Scientist: The target is a DUF86 domain-containing protein from Alphaproteobacteria.
Target sequence: MLDAIDRIGLYTDGMSLEVFQADAKTIDAVERCLQRLTEAAIRLGDDGPRYLPNQPWADIRGMGNWLRHAYDRIDTAILWNTIEEQLPRLRADLERIAQ
Starting binder sequence: SPPPTERDREAIRELRRALRDGKVALEEGKRTGRTIEVSERKTRRVSEIGDRYAIDGRLHPAVFREAANVHLQMFILAMDAQ

This is the structural model for those sequences.
């Protein structure tokens, strides 16, 4: 899970929302990394909720199903909020238990 | 791809309604400390909508996109509720 979040940070480093929304390659790469994040969350099984019970694991796992089958572009402002505002908080919790 | 049918548009409306109801439910869960239980219920409702409107296990791409957008927004809200 950490690797996927770190790759998203690398791909979007120094960008604004407007630059991100115009960069189709970066958006595609971010969506692929989010899919990998959800696959890793599924592989964690009950260990995720056991060690991080306050994280929304059902929502995290559910994202992968819809990302895999979406042919049209996801709302890029929603995607941006996820990667800029939410993933760093998730990363911090994951780093604590990965030690 | 073909344009969405009225059935596909109804699925999108149901997904949007689920998002609105999920926002309200998360505010209640925040006050009661039940945000994880609410998140599980929200996720199940979106999946049930997808299953109800799927034809041969398939949904229109616009319905998939709306479901993905709803999931991401619910994830954001659940993270903010912590």
């Amino acid at each position: 899970m950490l690797d996927a979040i770190d790759r998203i940070g690398l791909y979007t480093d120094g960008m604004s929302l407007e630059v991100f929304q115009a960069d189709a390659k970066t958006i595609d790469a971010v969506e692929r990394c989010l899919q990998r994040l959800t696959e890793a969350a599924i592989r964690l099984g009950d260990d995720g909720p056991r060690y991080l019970p306050n994280q929304p694991w059902a929502d995290i796992r559910g994202m992968g199903n819809w990302l895999r089958h979406a042919y049209d572009r996801i709302d890029t402002a929603i995607l941006w909020n996820t990667i800029e505002e939410q993933l760093p908080r998730l990363r911090a919790d994951l780093e604590r238990i990965a030690q | 791809s073909p344009p969405p049918t009225e059935r596909d548009r109804e699925a999108i409306r149901e997904l949007r309604r689920a998002l609105r109801d999920g926002k309200v439910a998360l505010e209640e869960g925040k006050r009661t400390g039940r945000t994880i239980e609410v998140s599980e219920r929200k996720t199940r409702r979106v999946s049930e909508i997808g299953d109800r409107y799927a034809i041969d296990g398939r949904l229109h791409p616009a319905v998939f996109r709306e479901a993905a957008n709803v999931h991401l927004q619910m994830f954001i809200l659940a993270m903010d509720a912590q």
No binding measurement stands behind anything we say here: the structures and the binding outcomes are all computed. Take N69G first, in the binder's third helix. Is this variant going to bind the target worse than the starting design?

Colleague: Yes, worse, by prediction, so the starting design remains the incumbent. Neither version gives a modelled complex that can be trusted, so no contact explains the drop. What is certain is that the swap removes a polar side chain and leaves glycine, which is flexible and may loosen the helix.

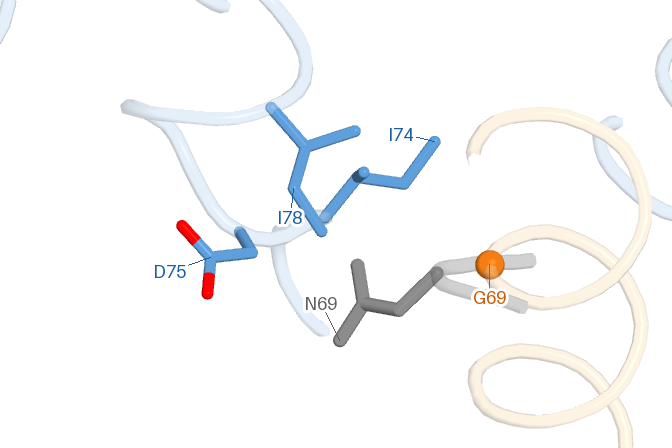
Close-up of N69G, with the old side chain in gray, the new one in orange and target residues I74, D75 and I78 in blue. Throughout, dashed lines are the polar contacts of just the one model drawn; some don't hold up in repeat predictions, and the text doesn't count them.

Scientist: Next is L72E, also in the third helix. True or false: this variant binds the target less tightly than the incumbent does.

Colleague: True, it is predicted to bind less tightly, and the swap is dropped. Again there is no reliable pose before or after, so the contacts are silent. The change itself is drastic, though: an oily side chain becomes a negatively charged one. If residue 72 faces a nonpolar part of the target, that charge would be costly to bury.

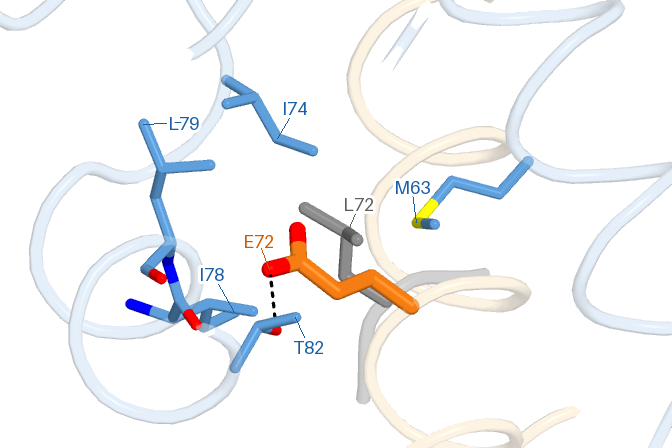
Close-up of L72E, with target residues M63, I74, I78, L79 and T82 drawn.

Scientist: Now two swaps together: T43L in helix 2 and R58F in a loop. Does the pair sacrifice binding strength?

Colleague: No, predicted strength is about the same, and the pair is not carried forward. There is now a pose to read. L43 lies against A58 and D59 of the target, while F58 finds no lasting partner there. Leucine's larger nonpolar surface probably helps it rest on A58, but that contact brings no predicted gain overall.

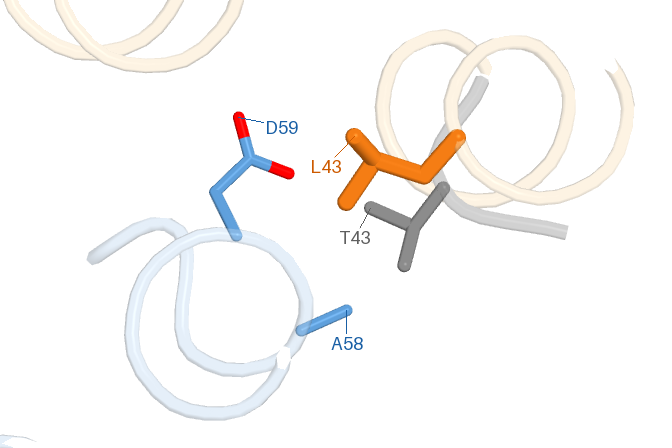
Close-up of T43L, with target residues A58 and D59 drawn.

Scientist: Another pair, both in helix 3: L72D and A78D. Indicate whether it raises, lowers or preserves binding to the target.

Colleague: It lowers it, according to the predictions, and the incumbent is unchanged. Neither design has a dependable pose, so we can't assign the loss to one swap. Both put a negative charge where a nonpolar side chain was. At position 72 that agrees with L72E, which also came out worse.

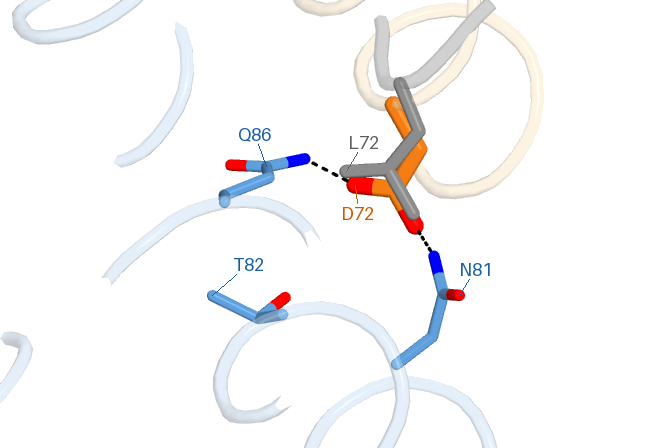
Close-up of L72D, with the old binder laid onto the new pose and target residues N81, T82 and Q86 drawn.

Scientist: Then F64P, in the helix 3 segment. Is this variant going to bind the target worse?

Colleague: No, better, in the predictions, and it becomes the incumbent. The starting design had no trustworthy pose, but this one does, with P64 resting against W66 and H69 of the target. Proline is compact, rigid and largely nonpolar, which plausibly suits a place beside two aromatic rings. With no earlier pose for comparison, we can't say what F64 was doing.

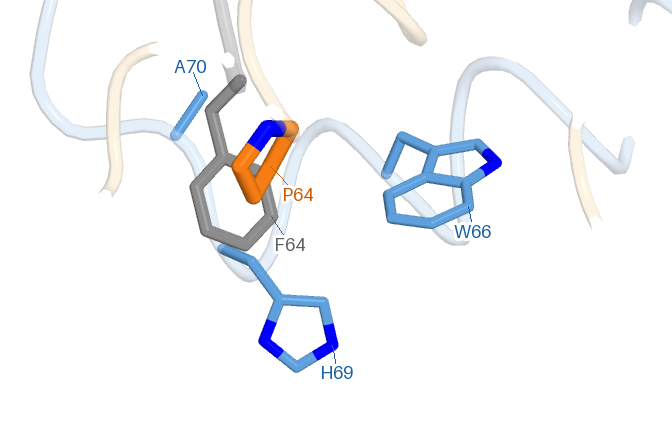
Close-up of F64P, with target residues W66, H69 and A70 drawn.

Scientist: From that incumbent, two swaps: I76A in helix 3 and Q82M in the loop at the binder's C-terminal end. True or false: the variant binds less tightly.

Colleague: True, less tightly, as predicted, and both swaps are left behind. In the incumbent, I76 touches the target's Q86, while Q82 contacts N54 and hydrogen-bonds to its backbone. The variant loses its reliable pose altogether. Methionine can't replace glutamine's side-chain hydrogen bond, which may contribute, but the pair doesn't show which swap matters.

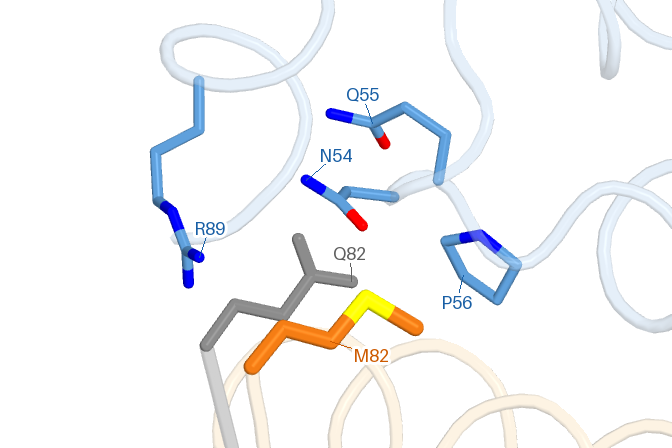
Close-up of Q82M, with target residues N54, Q55, P56 and R89 drawn.

Scientist: What about V46F, in helix 2? Does it sacrifice binding strength?

Colleague: Yes, some strength is sacrificed in the prediction, and V46 stays. Valine here sits against the target's W66. With phenylalanine the modelled complex is no longer dependable, so there are no new contacts to compare. Phenylalanine is just as nonpolar but much bulkier, so the likely problem is size.

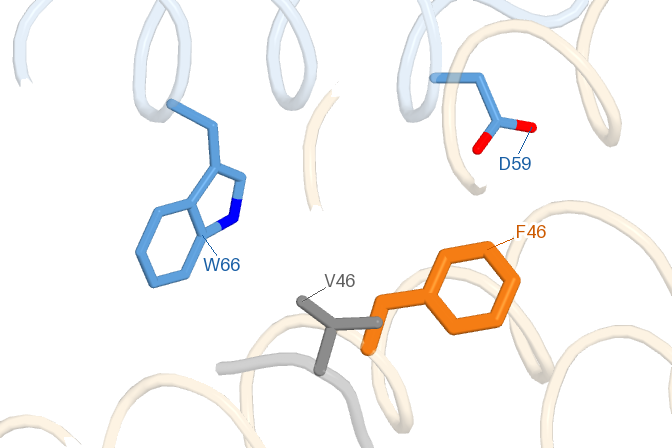
Close-up of V46F, with target residues D59 and W66 drawn.

Scientist: And A67Y, in helix 3? Indicate whether it raises, lowers or preserves binding.

Colleague: It lowers it, by prediction, so A67 is kept. This alanine also touches W66, and the tyrosine variant has no pose worth reading. Tyrosine is far larger than alanine, so crowding is a reasonable inference, though the contacts can't confirm it.

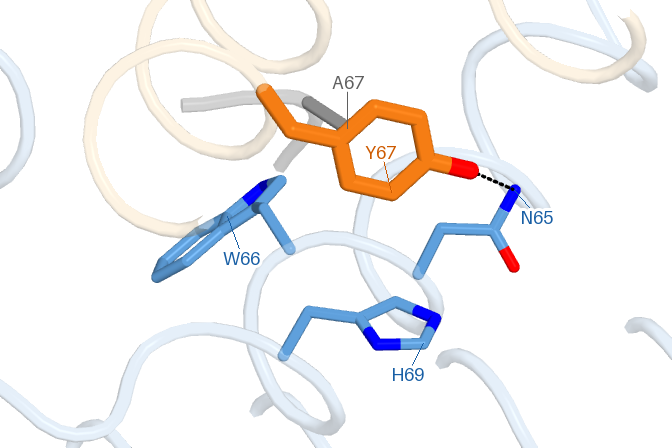
Close-up of A67Y, with target residues N65, W66 and H69 drawn.

Scientist: Two helix 3 swaps again: H71Q and I76A. Is this variant going to bind the target worse?

Colleague: No, better, and by a large predicted margin; both swaps go into the incumbent. H71 hydrogen-bonds to the target's D59 and touches D59, G62 and M63. Q71 keeps G62 and M63 but gives up D59. A76 still reaches Q86, despite being smaller. Elsewhere, E40 gains A58, N69 gains I78 and F75 gains D59, while P61 loses Y71, A68 loses L67 and D80 loses its hydrogen bond to Q86. That mixed exchange doesn't explain so large a gain, and the pair doesn't say which swap earns it.

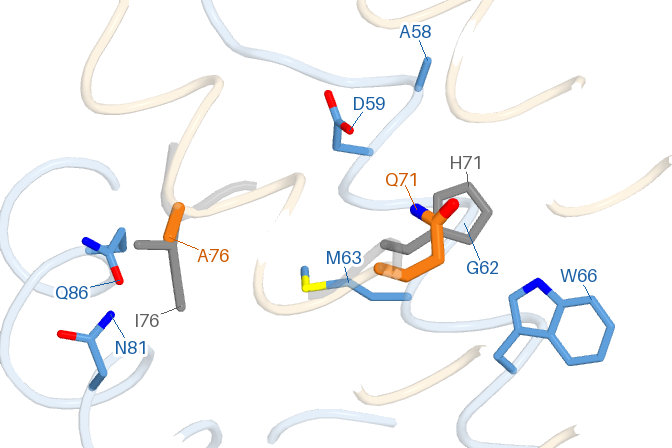
Close-up of H71Q and I76A, with target residues A58, D59, G62, M63, W66, N81 and Q86 drawn.

Scientist: Position 72 comes back with L72V. True or false: this variant binds less tightly than the incumbent.

Colleague: False; it is predicted to bind more tightly, and V72 is carried forward. Both side chains meet the same target residues, M63, I78 and T82. Valine is nonpolar like leucine but smaller, so it may simply fit better. Nearby, D80 regains its hydrogen bond to Q86, Q82 adds one to Q55, and F75 trades Q86 for L87. R65 lets go of D72.

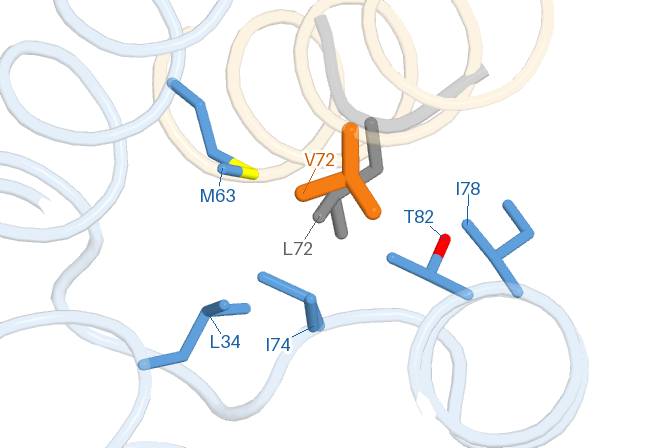
Close-up of L72V, with target residues L34, M63, I74, I78 and T82 drawn.

Scientist: Next, S47F in helix 2 together with V72Y in helix 3. Does the pair sacrifice binding strength?

Colleague: Yes, a great deal of it, in the predictions, and the incumbent holds. S47 only grazes W66, whereas F47 lies against D59. Y72 keeps M63 and I78, adds W66 and I74, and loses T82. Yet the binder's K42 loses its salt bridge with D59, F75 loses L87 and M79 loses L90. Two bulky aromatics may be displacing better-placed neighbors, but the swaps can't be separated.

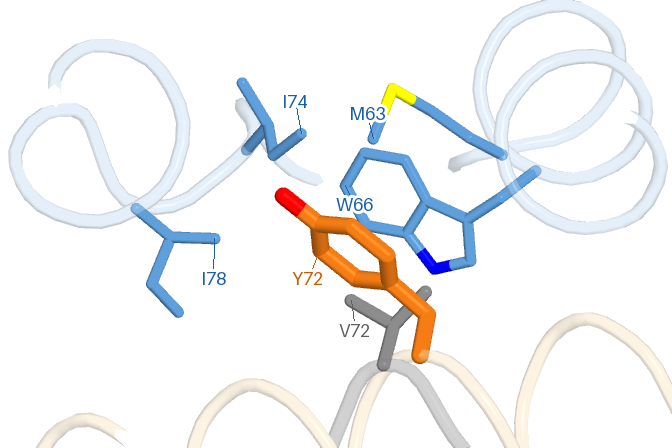
Close-up of V72Y, with the old binder laid onto the new pose and target residues M63, W66, I74 and I78 drawn.

Scientist: Another pair: S39Q in helix 2 and V72A in helix 3. Indicate whether it raises, lowers or preserves binding.

Colleague: It lowers it, as predicted, and neither swap is kept. S39 hydrogen-bonds to the target's D59; Q39 touches P56 instead. A72 has only faint contact with M63, I78 and T82, as expected from a smaller side chain. T43 picks up a hydrogen bond to D59 and F75 reaches Q86, but Q71 loses W66, and the hydrogen bonds from D80 to Q86 and Q82 to Q55 disappear. Either swap could be responsible.

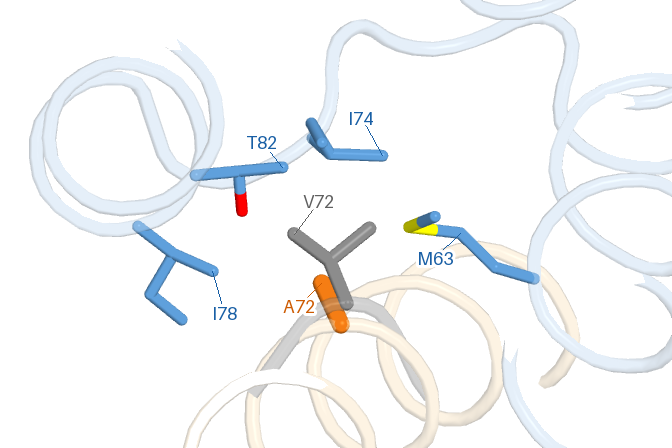
Close-up of V72A, with target residues M63, I74, I78 and T82 drawn.

Scientist: Now K42R alone, in helix 2. Is it going to bind the target worse?

Colleague: Yes, worse, in the prediction, so K42 stays. Lysine forms a salt bridge with the target's D59, and arginine settles on no partner at all. Q71 also loses W66. Both side chains are positively charged, so charge alone isn't enough; arginine's larger, differently shaped end group may not suit this spot.

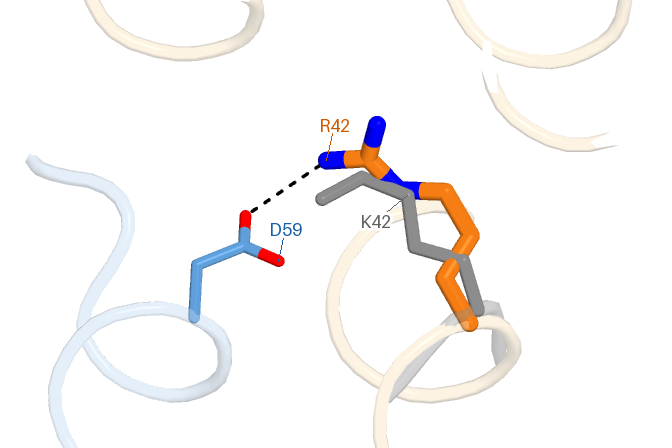
Close-up of K42R, with target residue D59 drawn.

Scientist: M79H is next, in helix 3. True or false: the variant binds less tightly than the incumbent.

Colleague: True, less tightly, by prediction, and M79 is retained. Methionine touches Q55, P56, Q86, R89 and L90. Histidine keeps most of that, hydrogen-bonds to Q55 and Q86, and has a backbone hydrogen bond to R89. But Q82 loses its hydrogen bonds to Q55 and to the backbone of N54, keeping only a looser contact with N54, and F75 trades L87 for Q86. The new polar contacts may not repay those losses.

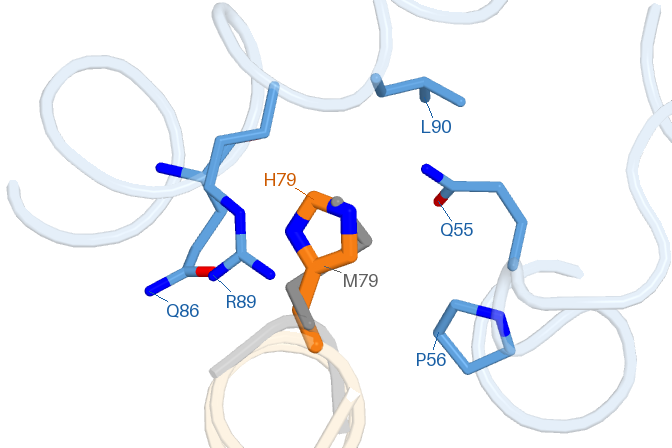
Close-up of M79H, with target residues Q55, P56, Q86, R89 and L90 drawn.

Scientist: Then E40V and S47D together, both in helix 2. Does this pair sacrifice binding strength?

Colleague: Yes, and the predicted loss is large, so both originals remain. E40 has slight contact with A58, and S47 with W66. The variant has no credible pose, and losing two such weak contacts hardly accounts for a fall of that size. The contacts leave the cause open, and the swaps aren't separated.

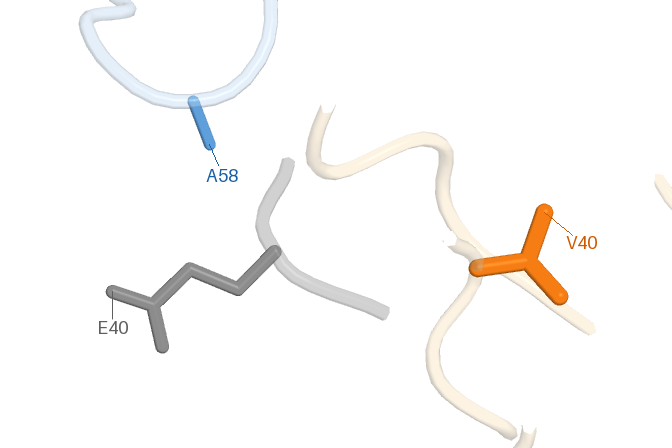
Close-up of E40V, with the variant laid onto the earlier design's pose and target residue A58 drawn.

Scientist: Position 39 again, this time S39P. Indicate whether it raises, lowers or preserves binding.

Colleague: It lowers it sharply, according to the predictions, and S39 stays. Serine's hydrogen bond to D59 is gone, and P39 merely brushes that residue. Proline's side chain can't form a hydrogen bond, so a lost polar partner is a fair inference. T43 gains a hydrogen bond to D59 but leaves A58, F75 touches Q86, and Q82 loses its hydrogen bond to Q55.

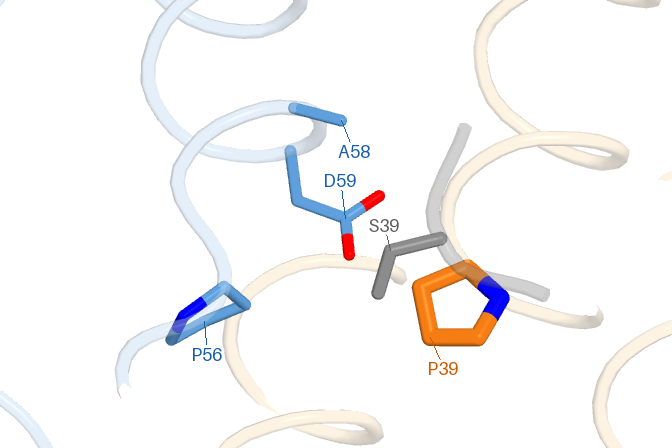
Close-up of S39P, with target residues P56, A58 and D59 drawn.

Scientist: Q82M now appears on its own. Is this variant going to bind the target worse?

Colleague: Yes, worse, as predicted, and Q82 is kept. Glutamine hydrogen-bonds to Q55 and to the backbone of N54. Methionine has no group for either bond and rests against Q55 and P56 instead. T43 gains a hydrogen bond to D59 and F75 touches Q86, without rescuing the variant. In the earlier pair with I76A, this swap also sat in a losing design; here it loses alone.

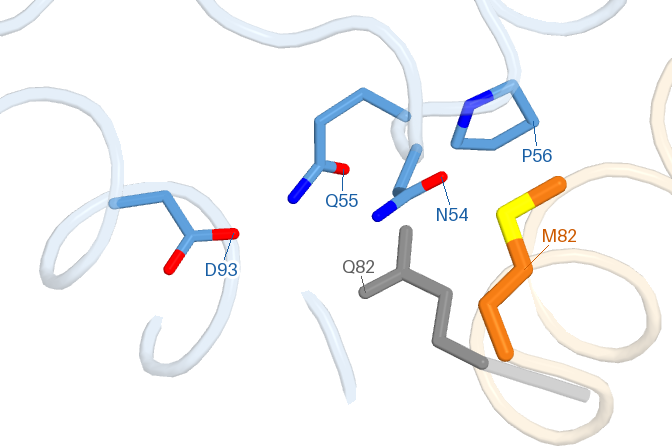
Close-up of Q82M, with target residues N54, Q55, P56 and D93 drawn.

Scientist: What of A78H, in helix 3? True or false: it binds less tightly than the incumbent.

Colleague: True, far less tightly in the predictions, and A78 remains. The small alanine touches the target's P56. With histidine, the model offers no complex to rely on. Histidine is both bigger and more polar than alanine, so either trait could be at fault.

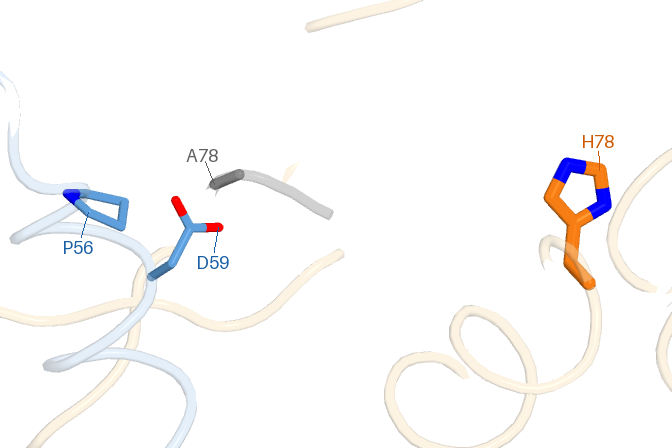
Close-up of A78H, with the variant laid onto the earlier design's pose and target residues P56 and D59 drawn.

Scientist: And T43V, in helix 2? Does it sacrifice binding strength?

Colleague: No, predicted strength improves, and V43 joins the incumbent. Threonine touches A58 and hydrogen-bonds to its backbone. Valine gives up that bond but lies against both A58 and D59. The two are similar in size, so the likely benefit is a less polar surface beside A58. M79 loses its contact with Q55, evidently a tolerable price.

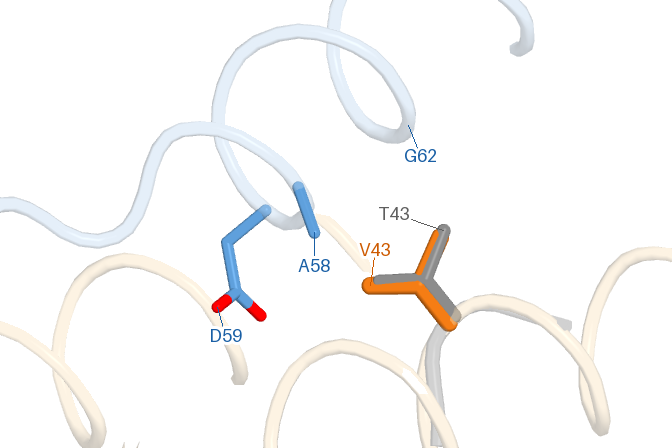
Close-up of T43V, with target residues A58, D59 and G62 drawn.

Scientist: Which design is the best overall, then?

Colleague: The one carrying T43V, F64P, H71Q, L72V and I76A. It is predicted to bind far better than the starting design, through a confidently modelled interface.
Final binder sequence: SPPPTERDREAIRELRRALRDGKVALEEGKRTGRTIEVSERKVRRVSEIGDRYAIDGRLHPAVPREAANVQVQMFALAMDAQ

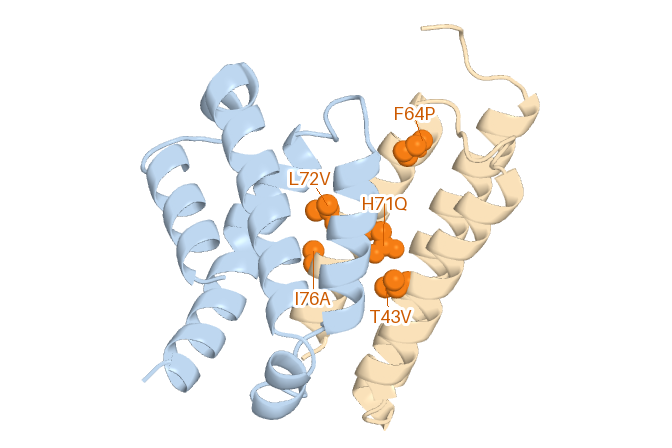
The whole final complex, with the target in pale blue, the binder in pale orange and the side chains that differ from the start as orange spheres.

Scientist: So what does this target want from a binder?

Colleague: The predictions favor small, nonpolar side chains around the target's W66. V46, A67 and P64 all touch it, and the bulkier V46F and A67Y both lose. Beside A58, valine at 43 does better than threonine.

At 72, they favor a mid-sized nonpolar residue facing M63, I78 and T82. Valine beats leucine and glutamate loses; aspartate, tyrosine and alanine also sit in losing designs, but only alongside other swaps.

The target's D59 wants S39's hydrogen bond and K42's salt bridge. Proline at 39 is a poor choice, glutamine there is suspect, and arginine doesn't replace the lysine.

At the other end, keep Q82 for its hydrogen bonds to N54 and Q55, M79 for its broad contact with P56, Q86, R89 and L90, and a small alanine at 78 against P56. F75 was never varied, but it spans P56, D59, I60, M63, T82 and L87, so it looks worth keeping.

Some points stay open. Q71 and A76 arrive together in a much better design, so neither gets sole credit, and I76A also appears in a losing pair. Positions 40 and 47 change only in losing pairs. N69G loses without a pose to explain it, though in the final model N69 touches I74 and I78 and hydrogen-bonds to the backbone of D75.

Above all, avoid adding bulk beside W66 or P56, charge at 72, or anything that costs the polar contacts to D59, N54 and Q55.